Q: The target is the I-type lysozyme domain of Lysozyme 3 from Crassostrea virginica.

Target sequence: TGIVSQQCLQCICNVESGCKAIGCHFDVNSDSCGYFQIKEGYWHDCGSPGSSWRSCANDLACASKCVQAYMSRYIGFSGCSHSCESYARIHNGGPAGCKHTNTLGYWSHVHAQGCS

Starting minibinder: GVREGETLDELFFRLYNQAEKMIERKVKEKASDLSKKKKDKLLKLAYDVMDDFFSLLKHKYRDDLEKFYEVVKEFIEEKLRQQFEKILEEVRAQ

A model of the two together, with the target as the first chain:
Amino acid sequence: TGIVSQQCLQCICNVESGCKAIGCHFDVNSDSCGYFQIKEGYWHDCGSPGSSWRSCANDLACASKCVQAYMSRYIGFSGCSHSCESYARIHNGGPAGCKHTNTLGYWSHVHAQGCS
Amino acid sequence: GVREGETLDELFFRLYNQAEKMIERKVKEKASDLSKKKKDKLLKLAYDVMDDFFSLLKHKYRDDLEKFYEVVKEFIEEKLRQQFEKILEEVRAQ
């Protein structure tokens, strides 16, 4: 459990991978892995749970823990409300993503999964 | 420099905001002619690169805030600017 509701995690998971352990795929400048398509830097920011970035990302429980820790670390500094919208936009666009207009499209996809 | 009593995360976010402002200024200066769709793509790509480097440098220098400050300032002033120009060229070519 954590500050991100399980419903919100499910929606983000669905958008990122269909909520499956899809392995790693190159994305922009480095690989994004697993259920939540997380990058190695993200994994470090969340406290490096599990045995490795790739294994953690492809294990739903570990990857969920990582997302929770990442949001706990950055939501306060972001200045945004503690909401699924903020968490989704931070997931997509980094620590200040909830303030960037380029993450609104991503939120629209997460919202379409049934989260608000 | 590092401020008195500043934690790693406080320093990280302060530098992150500086990089964020630089990216946004560059978009205004060099990419104001792009469609909203292309601007959003440019920003997404630039922030992905920025986030990746910031997180890795934060991890690498987590025990030395003065060194973290030094290397991140150099990244912002040199490499991030260079990466922005490369990404802008790629987005314009699409």
């Amino acid at each position: 459990t954590g500050i991100v509701s399980q419903q919100c995690l499910q929606c983000i998971c669905n958008v990122e991978s269909g909520c499956k352990a899809i392995g790693c795929h190159f994305d922009v400048n480095s690989d994004s892995c697993g259920y939540f398509q997380i990058k190695e830097g993200y994994w470090h920011d969340c406290g490096s749970p599990g045995s490795s970035w790739r294994s953690c990302a492809n294990d739903l429980a570990c990857a969920s823990k990582c997302v929770q820790a990442y949001m706990s670390r950055y939501i306060g500094f972001s200045g945004c409300s503690h909401s699924c919208e903020s968490y989704a936009r931070i997931h997509n666009g980094g620590p200040a993503g909830c303030k960037h207009t380029n993450t609104l499209g991503y939120w629209s996809h997460v919202h379409a999964q049934g989260c608000s | 420099g590092v401020r008195e009593g500043e934690t790693l995360d406080e320093l990280f976010f302060r530098l992150y905001n500086q990089a964020e402002k630089m990216i946004e200024r560059k978009v205004k200066e060099k990419a104001s002619d792009l469609s909203k769709k292309k601007k959003d793509k440019l920003l997404k790509l630039a922030y992905d690169v920025m986030d990746d480097f910031f997180s890795l440098l934060k991890h690498k220098y987590r025990d030395d805030l003065e060194k973290f400050y030094e290397v991140v300032k150099e990244f912002i002033e040199e490499k991030l600017r260079q990466q922005f120009e490369k990404i802008l060229e790629e987005v314009r070519a699409q």

A: All structures and binding outcomes here are a model's predictions, not assay measurements.

Q: Does changing binder Asp40 to Phe, Asp52 to Asn and Arg92 to Leu gain or lose affinity?

A: Predicted affinity falls sharply, so the start remains the current lead. Binder position 52 trades hydrogen bonds with target Asn29 and Ser30 for contact with target Lys39 and a bond to the Gly41 backbone. The binder's first helix also loses contacts with target Phe77 and Pro95. No single change can be blamed.

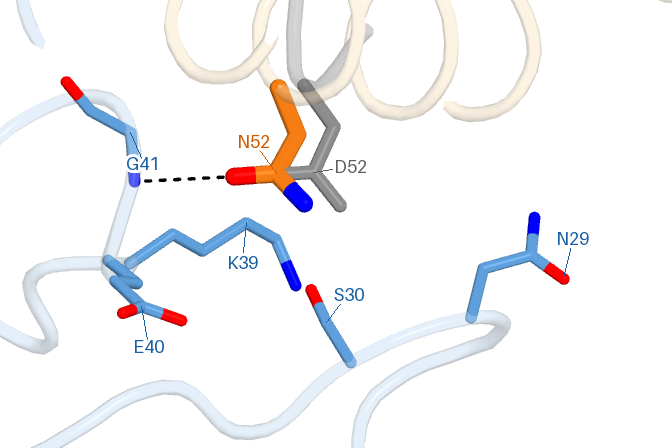
Binder Asp52 to Asn, old side chain gray and new orange, with target Asn29, Ser30, Lys39 and Gly41 in blue. In every panel, a dashed line is a polar contact in that particular model; only those that persist from model to model count as bonds in the text.

Q: Is a variant with Tyr16 to Gln, Tyr47 to Leu and His59 to Trp expected to keep, gain or lose binding?

A: It is likely to lose a great deal. In the current lead, these binder residues touch target Pro95 and Ala96, His100, and His44, respectively. The variant cannot be placed reliably on the target, so lost aromatic packing is only a possible cause.

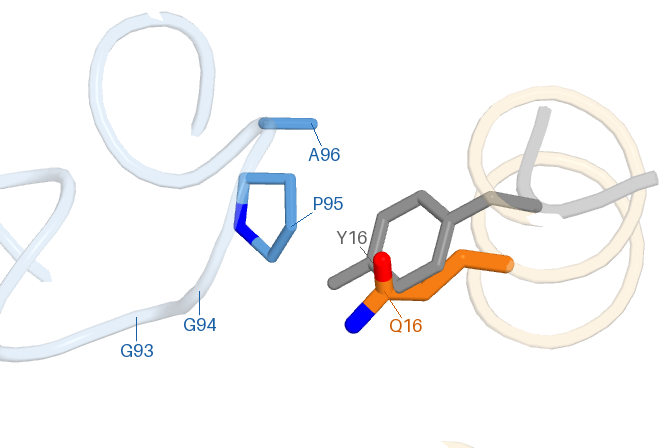
Binder Tyr16 to Gln, with target Gly94, Pro95 and Ala96.

Q: Can I order Glu20 to Tyr, Leu43 to His and Tyr47 to Gln without losing binding?

A: No, binding likely drops steeply. Binder Glu20 and Tyr47 originally meet target His100, while binder Leu43 rests against target Asn102. Disturbing that patch may be costly, but the new arrangement is too uncertain to interpret.

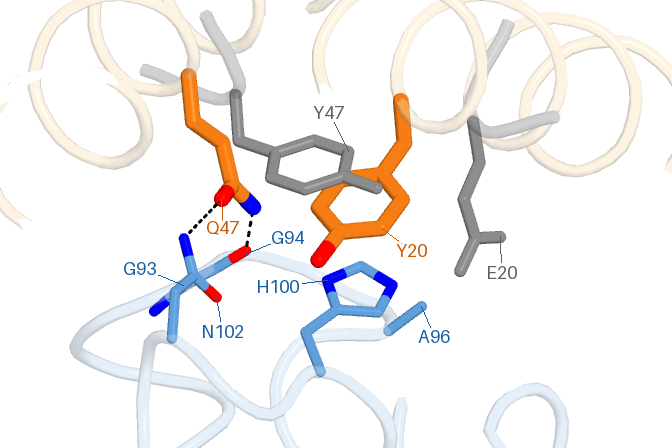
Binder Tyr47 to Gln and Glu20 to Tyr, with target His100 and Asn102.

Q: Does affinity rise or fall with Lys36 to Glu, Asp52 to Asn and Ser55 to Gly?

A: It is predicted to fall. Binder Ser55 sits against target Gly41 and hydrogen-bonds to target Asp45. Glycine only grazes them and may also loosen the binder's second helix. Binder Asn52 again reaches target Lys39 and Gly41, while position 36 has no stable partner.

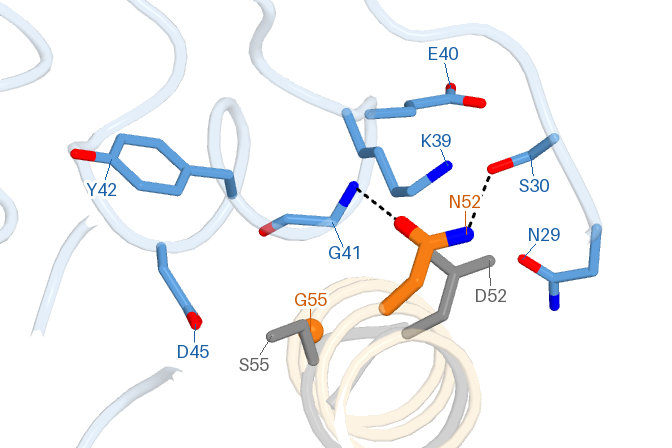
Binder Asp52 to Asn and Ser55 to Gly, with target Lys39, Gly41 and Asp45.

Q: Should Phe13 to Tyr, Asp52 to Thr and Leu56 to Phe keep, gain or lose binding?

A: They are likely to lose binding. Binder Tyr13 adds a hydrogen bond to the target's Pro95 backbone, but binder Thr52 keeps only the bond to target Asn29, dropping Ser30. Binder position 56 loses its faint contact with target Gly41 and His44. The losses may outweigh the new bond.

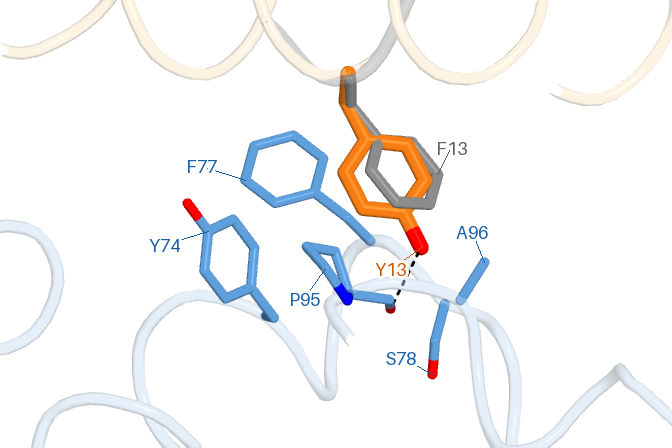
Binder Phe13 to Tyr, with target Tyr74, Phe77 and Pro95.

Q: Can I make Glu10 to Asp, Val49 to Asn and Asp52 to Asn without weakening binding?

A: No, binding likely drops. Binder Asn49 hydrogen-bonds to target Asn29, and Asn52 to the target's Ser30 and Gly41 backbone. However, binder position 10 leaves target Phe77, and binder Phe12 and Phe13 leave target Pro95. The contacts do not single out a cause.

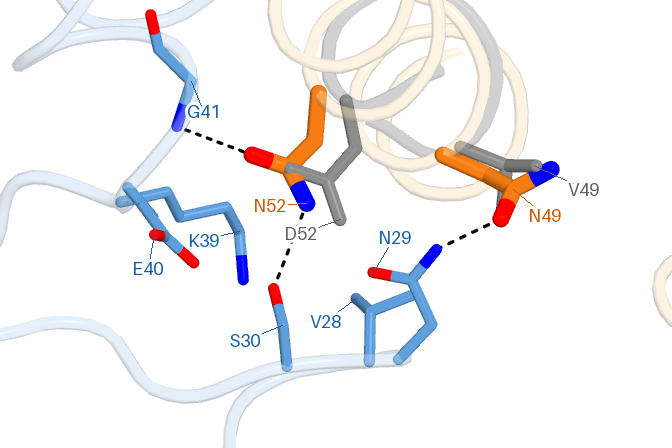
Binder Asp52 to Asn and Val49 to Asn, with target Asn29, Ser30 and Gly41.

Q: Do Leu45 to Tyr, Asp52 to Asn and Lys58 to Arg gain or lose affinity?

A: They gain predicted affinity, and this variant becomes the current lead. Binder Arg58 keeps lysine's hydrogen bond to target Tyr74 and adds a salt bridge to target Asp45, though it remains near the target's positive Arg73. Binder Tyr45 still covers target Val28. Asn52 makes much the same contacts as in the losing variants, which suggests that its companions make the difference.

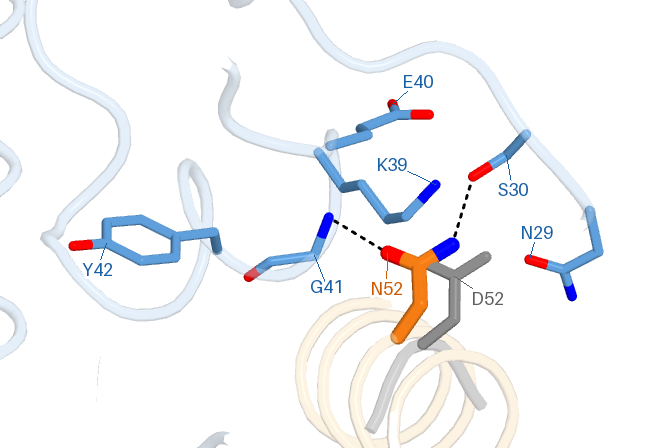
Binder Asp52 to Asn, with target Ser30, Lys39 and Gly41.

Q: What is expected of binding with Phe13 to Thr, Tyr16 to Met and Lys44 to Thr?

A: A loss is likely. The two binder rings lie against target Tyr74, Phe77 and Pro95, a hydrophobic patch that their replacements hardly reach and that seems to favor broad side chains. Binder position 44 also swaps a hydrogen bond to the target's Asn92 backbone for one to Asn102.

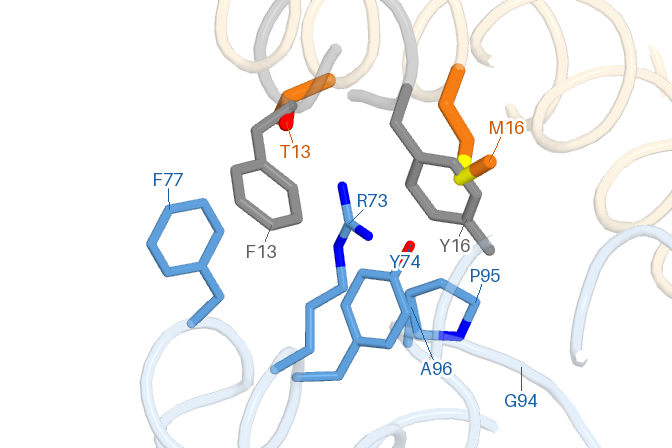
Binder Tyr16 to Met and Phe13 to Thr, with target Tyr74, Phe77 and Pro95.

Q: Can I order Asn17 to Met, Val49 to Phe and Glu90 to His without risking binding?

A: Yes, binding is predicted to improve, making this the current lead. Binder Phe49 offers target Asn29 a larger surface than valine, while Met17, like asparagine, only brushes target Phe77. In the binder's third helix, His90 now touches target Val28 and Gln83 hydrogen-bonds to target Asn29. Fuller coverage of that loop may explain the gain.

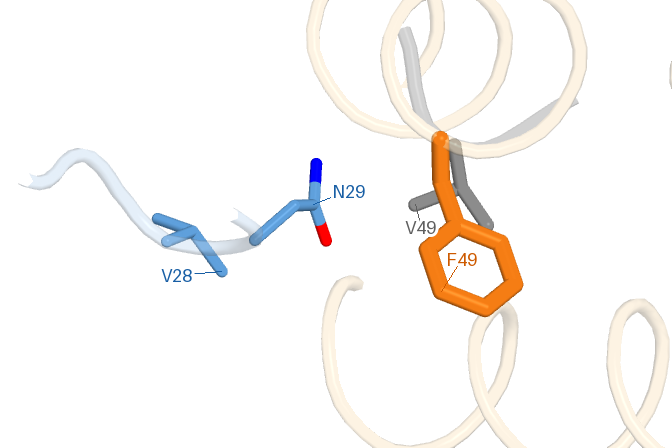
Binder Val49 to Phe, with target Val28 and Asn29.

Q: Do Glu20 to Val, Tyr45 to Ile and Gln83 to His raise or lower affinity?

A: They lower predicted affinity slightly. Binder Ile45 preserves tyrosine's contacts with target Val28 and Asn29. Binder Val20 still touches target His100 but cannot hydrogen-bond through its side chain, and His83 loses the bond to target Asn29. Either loss might contribute.

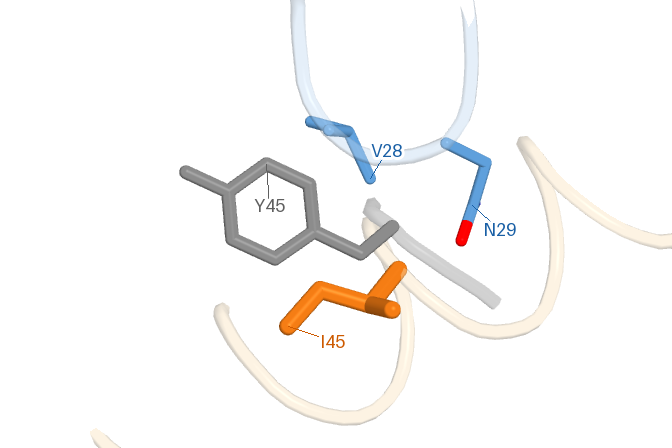
Binder Tyr45 to Ile, with target Val28 and Asn29.

Q: Is binding expected to hold, grow or weaken with Tyr45 to Leu, Ser55 to Leu and His90 to Ala?

A: It is likely to weaken greatly. Binder Leu55 touches more of the target, including Tyr42 and Tyr74, but replaces a hydrogen bond to target Asp45 with nonpolar bulk, plausibly a poor neighbor for a charge. Binder Ala90 also loses target Val28, although Leu45 keeps it.

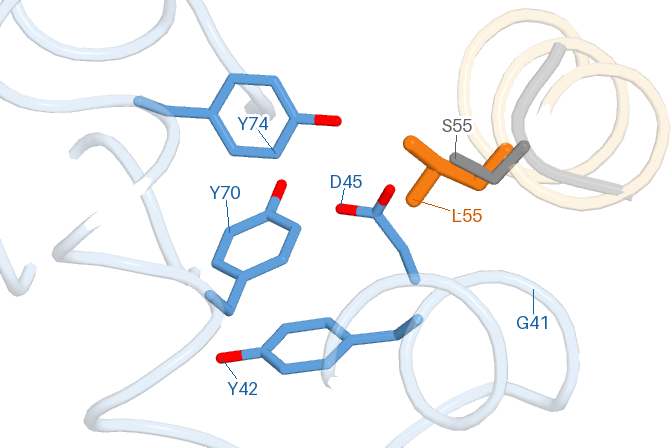
Binder Ser55 to Leu, with target Gly41, Tyr42, Asp45 and Tyr74.

Q: Could I use Tyr47 to Leu, Asp48 to His and Gln83 to Tyr without sacrificing binding?

A: No, predicted binding drops sharply. Binder His48 removes a like-charge pairing with target Asp27 and bonds to the target's Asn92 backbone, but leaves its Lys39. Binder Leu47 still meets target His100, now without a ring, and Tyr83 loses the bond to target Asn29. These shifts do not clearly explain so large a drop.

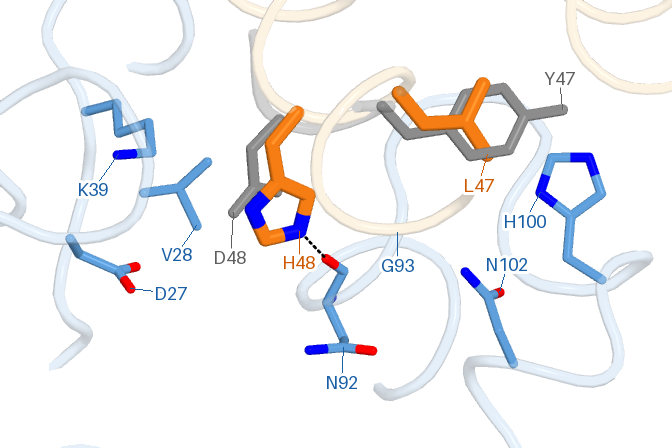
Binder Asp48 to His and Tyr47 to Leu, with target Asp27, Lys39, Asn92 and His100.

Q: Is affinity gained or lost with Tyr45 to Lys, Phe49 to Leu and Glu70 to Arg?

A: Neither, by the predictions, so the current lead stays. Binder Lys45 and Leu49 still lie against target Val28 and Asn29, and binder position 70 has no lasting contact. Binder Gln83 and His90 let go of that loop, perhaps offset by binder Asn52 and Phe53 reaching target Ser30 and Asn29.

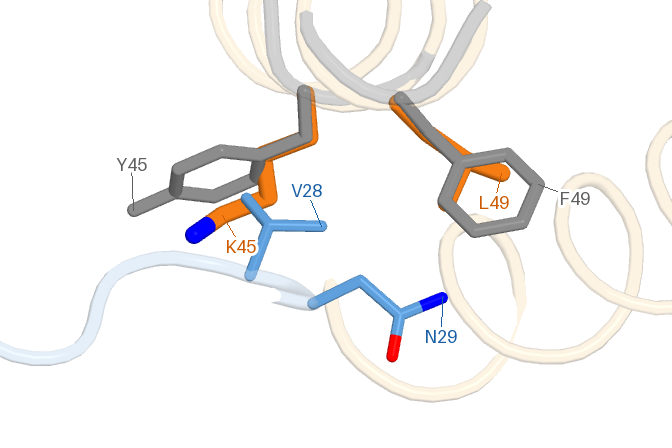
Binder Tyr45 to Lys and Phe49 to Leu, with target Val28 and Asn29.

Q: Would Tyr45 to Leu, Phe49 to Leu and Phe54 to Leu keep, gain or lose binding?

A: They would likely lose binding. Binder positions 45 and 49 retain their contacts, and 54 has no stable one before or after. Binder Gln83 loses its bond to target Asn29, but it also does so in the previous variant, so the contacts leave this result unexplained.

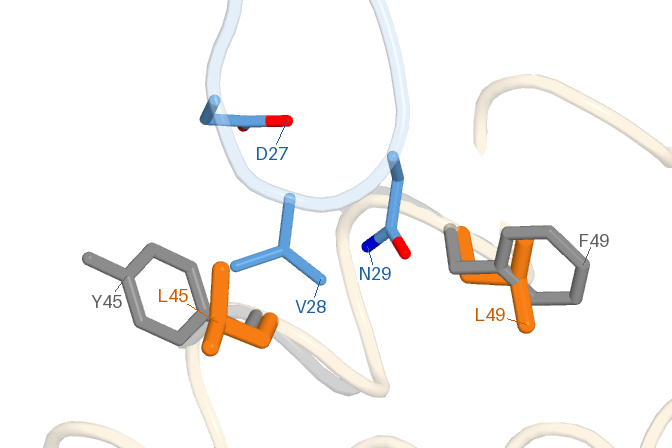
Binder Tyr45 to Leu and Phe49 to Leu, with target Asp27, Val28 and Asn29.

Q: Can I order Glu20 to Val, Met50 to Ala and Phe54 to Ile without losing binding?

A: Yes, predicted binding improves slightly, and this becomes the current lead. Binder Val20 stays against target His100 without the hydrogen bond, while positions 50 and 54 still lack a steady target partner. Target Phe77 gains binder Asp9 and Glu10 but loses Tyr16, and target Tyr74 loses binder Phe13 and Arg58. Val20 also appears in a slightly weaker variant, so repacking within the binder may contribute.

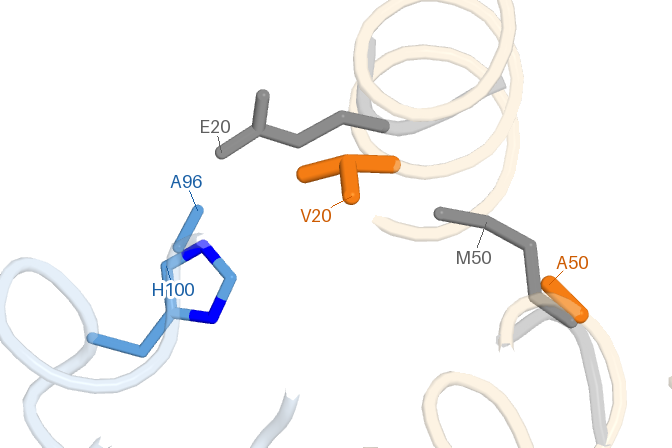
Binder Glu20 to Val and Met50 to Ala, with target Ala96 and His100.

Q: Which design is best overall?

A: The current lead, predicted to bind far better than the start. It carries forward Met17, Val20, Tyr45, Phe49, Ala50, Asn52, Ile54, Arg58 and His90.

Final sequence: GVREGETLDELFFRLYMQAVKMIERKVKEKASDLSKKKKDKLLKYAYDFADNFISLLRHKYRDDLEKFYEVVKEFIEEKLRQQFEKILEHVRAQ

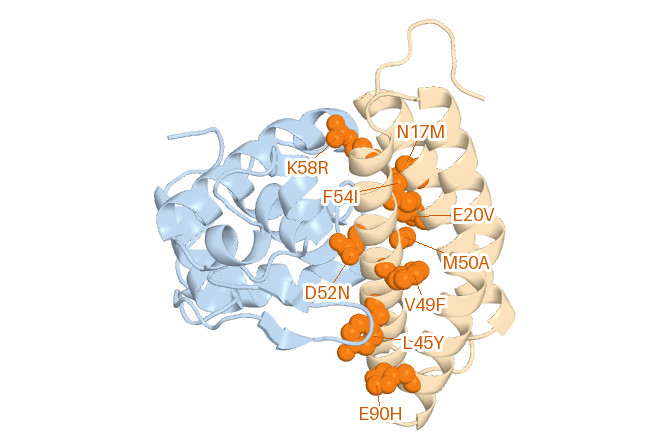
The final complex, target pale blue and binder pale orange, with side chains that differ from the start as orange spheres.

Q: What does this target want from a binder?

A: The changes come in groups, so each preference is an inference. The predictions favor aromatic rings at binder positions 12, 13 and 16 against target Tyr74, Phe77 and Pro95, and binder Tyr47 beside target His100.

They also favor covering the target's Val28 and Asn29 loop with binder Tyr45, Phe49 and His90, plus a hydrogen bond from Gln83, though lysine at 45 with leucine at 49 can be tolerated. Near target Gly41 and Asp45, they favor a small hydrogen-bonding residue, binder Ser55. Binder Asn52 accompanies a gain only when introduced with Tyr45 and Arg58.

The predictions argue against removing the rings at binder positions 13, 16 and 47, and against glycine or leucine at 55. Extra contacts alone are a poor guide, since several variants add them and still lose predicted affinity.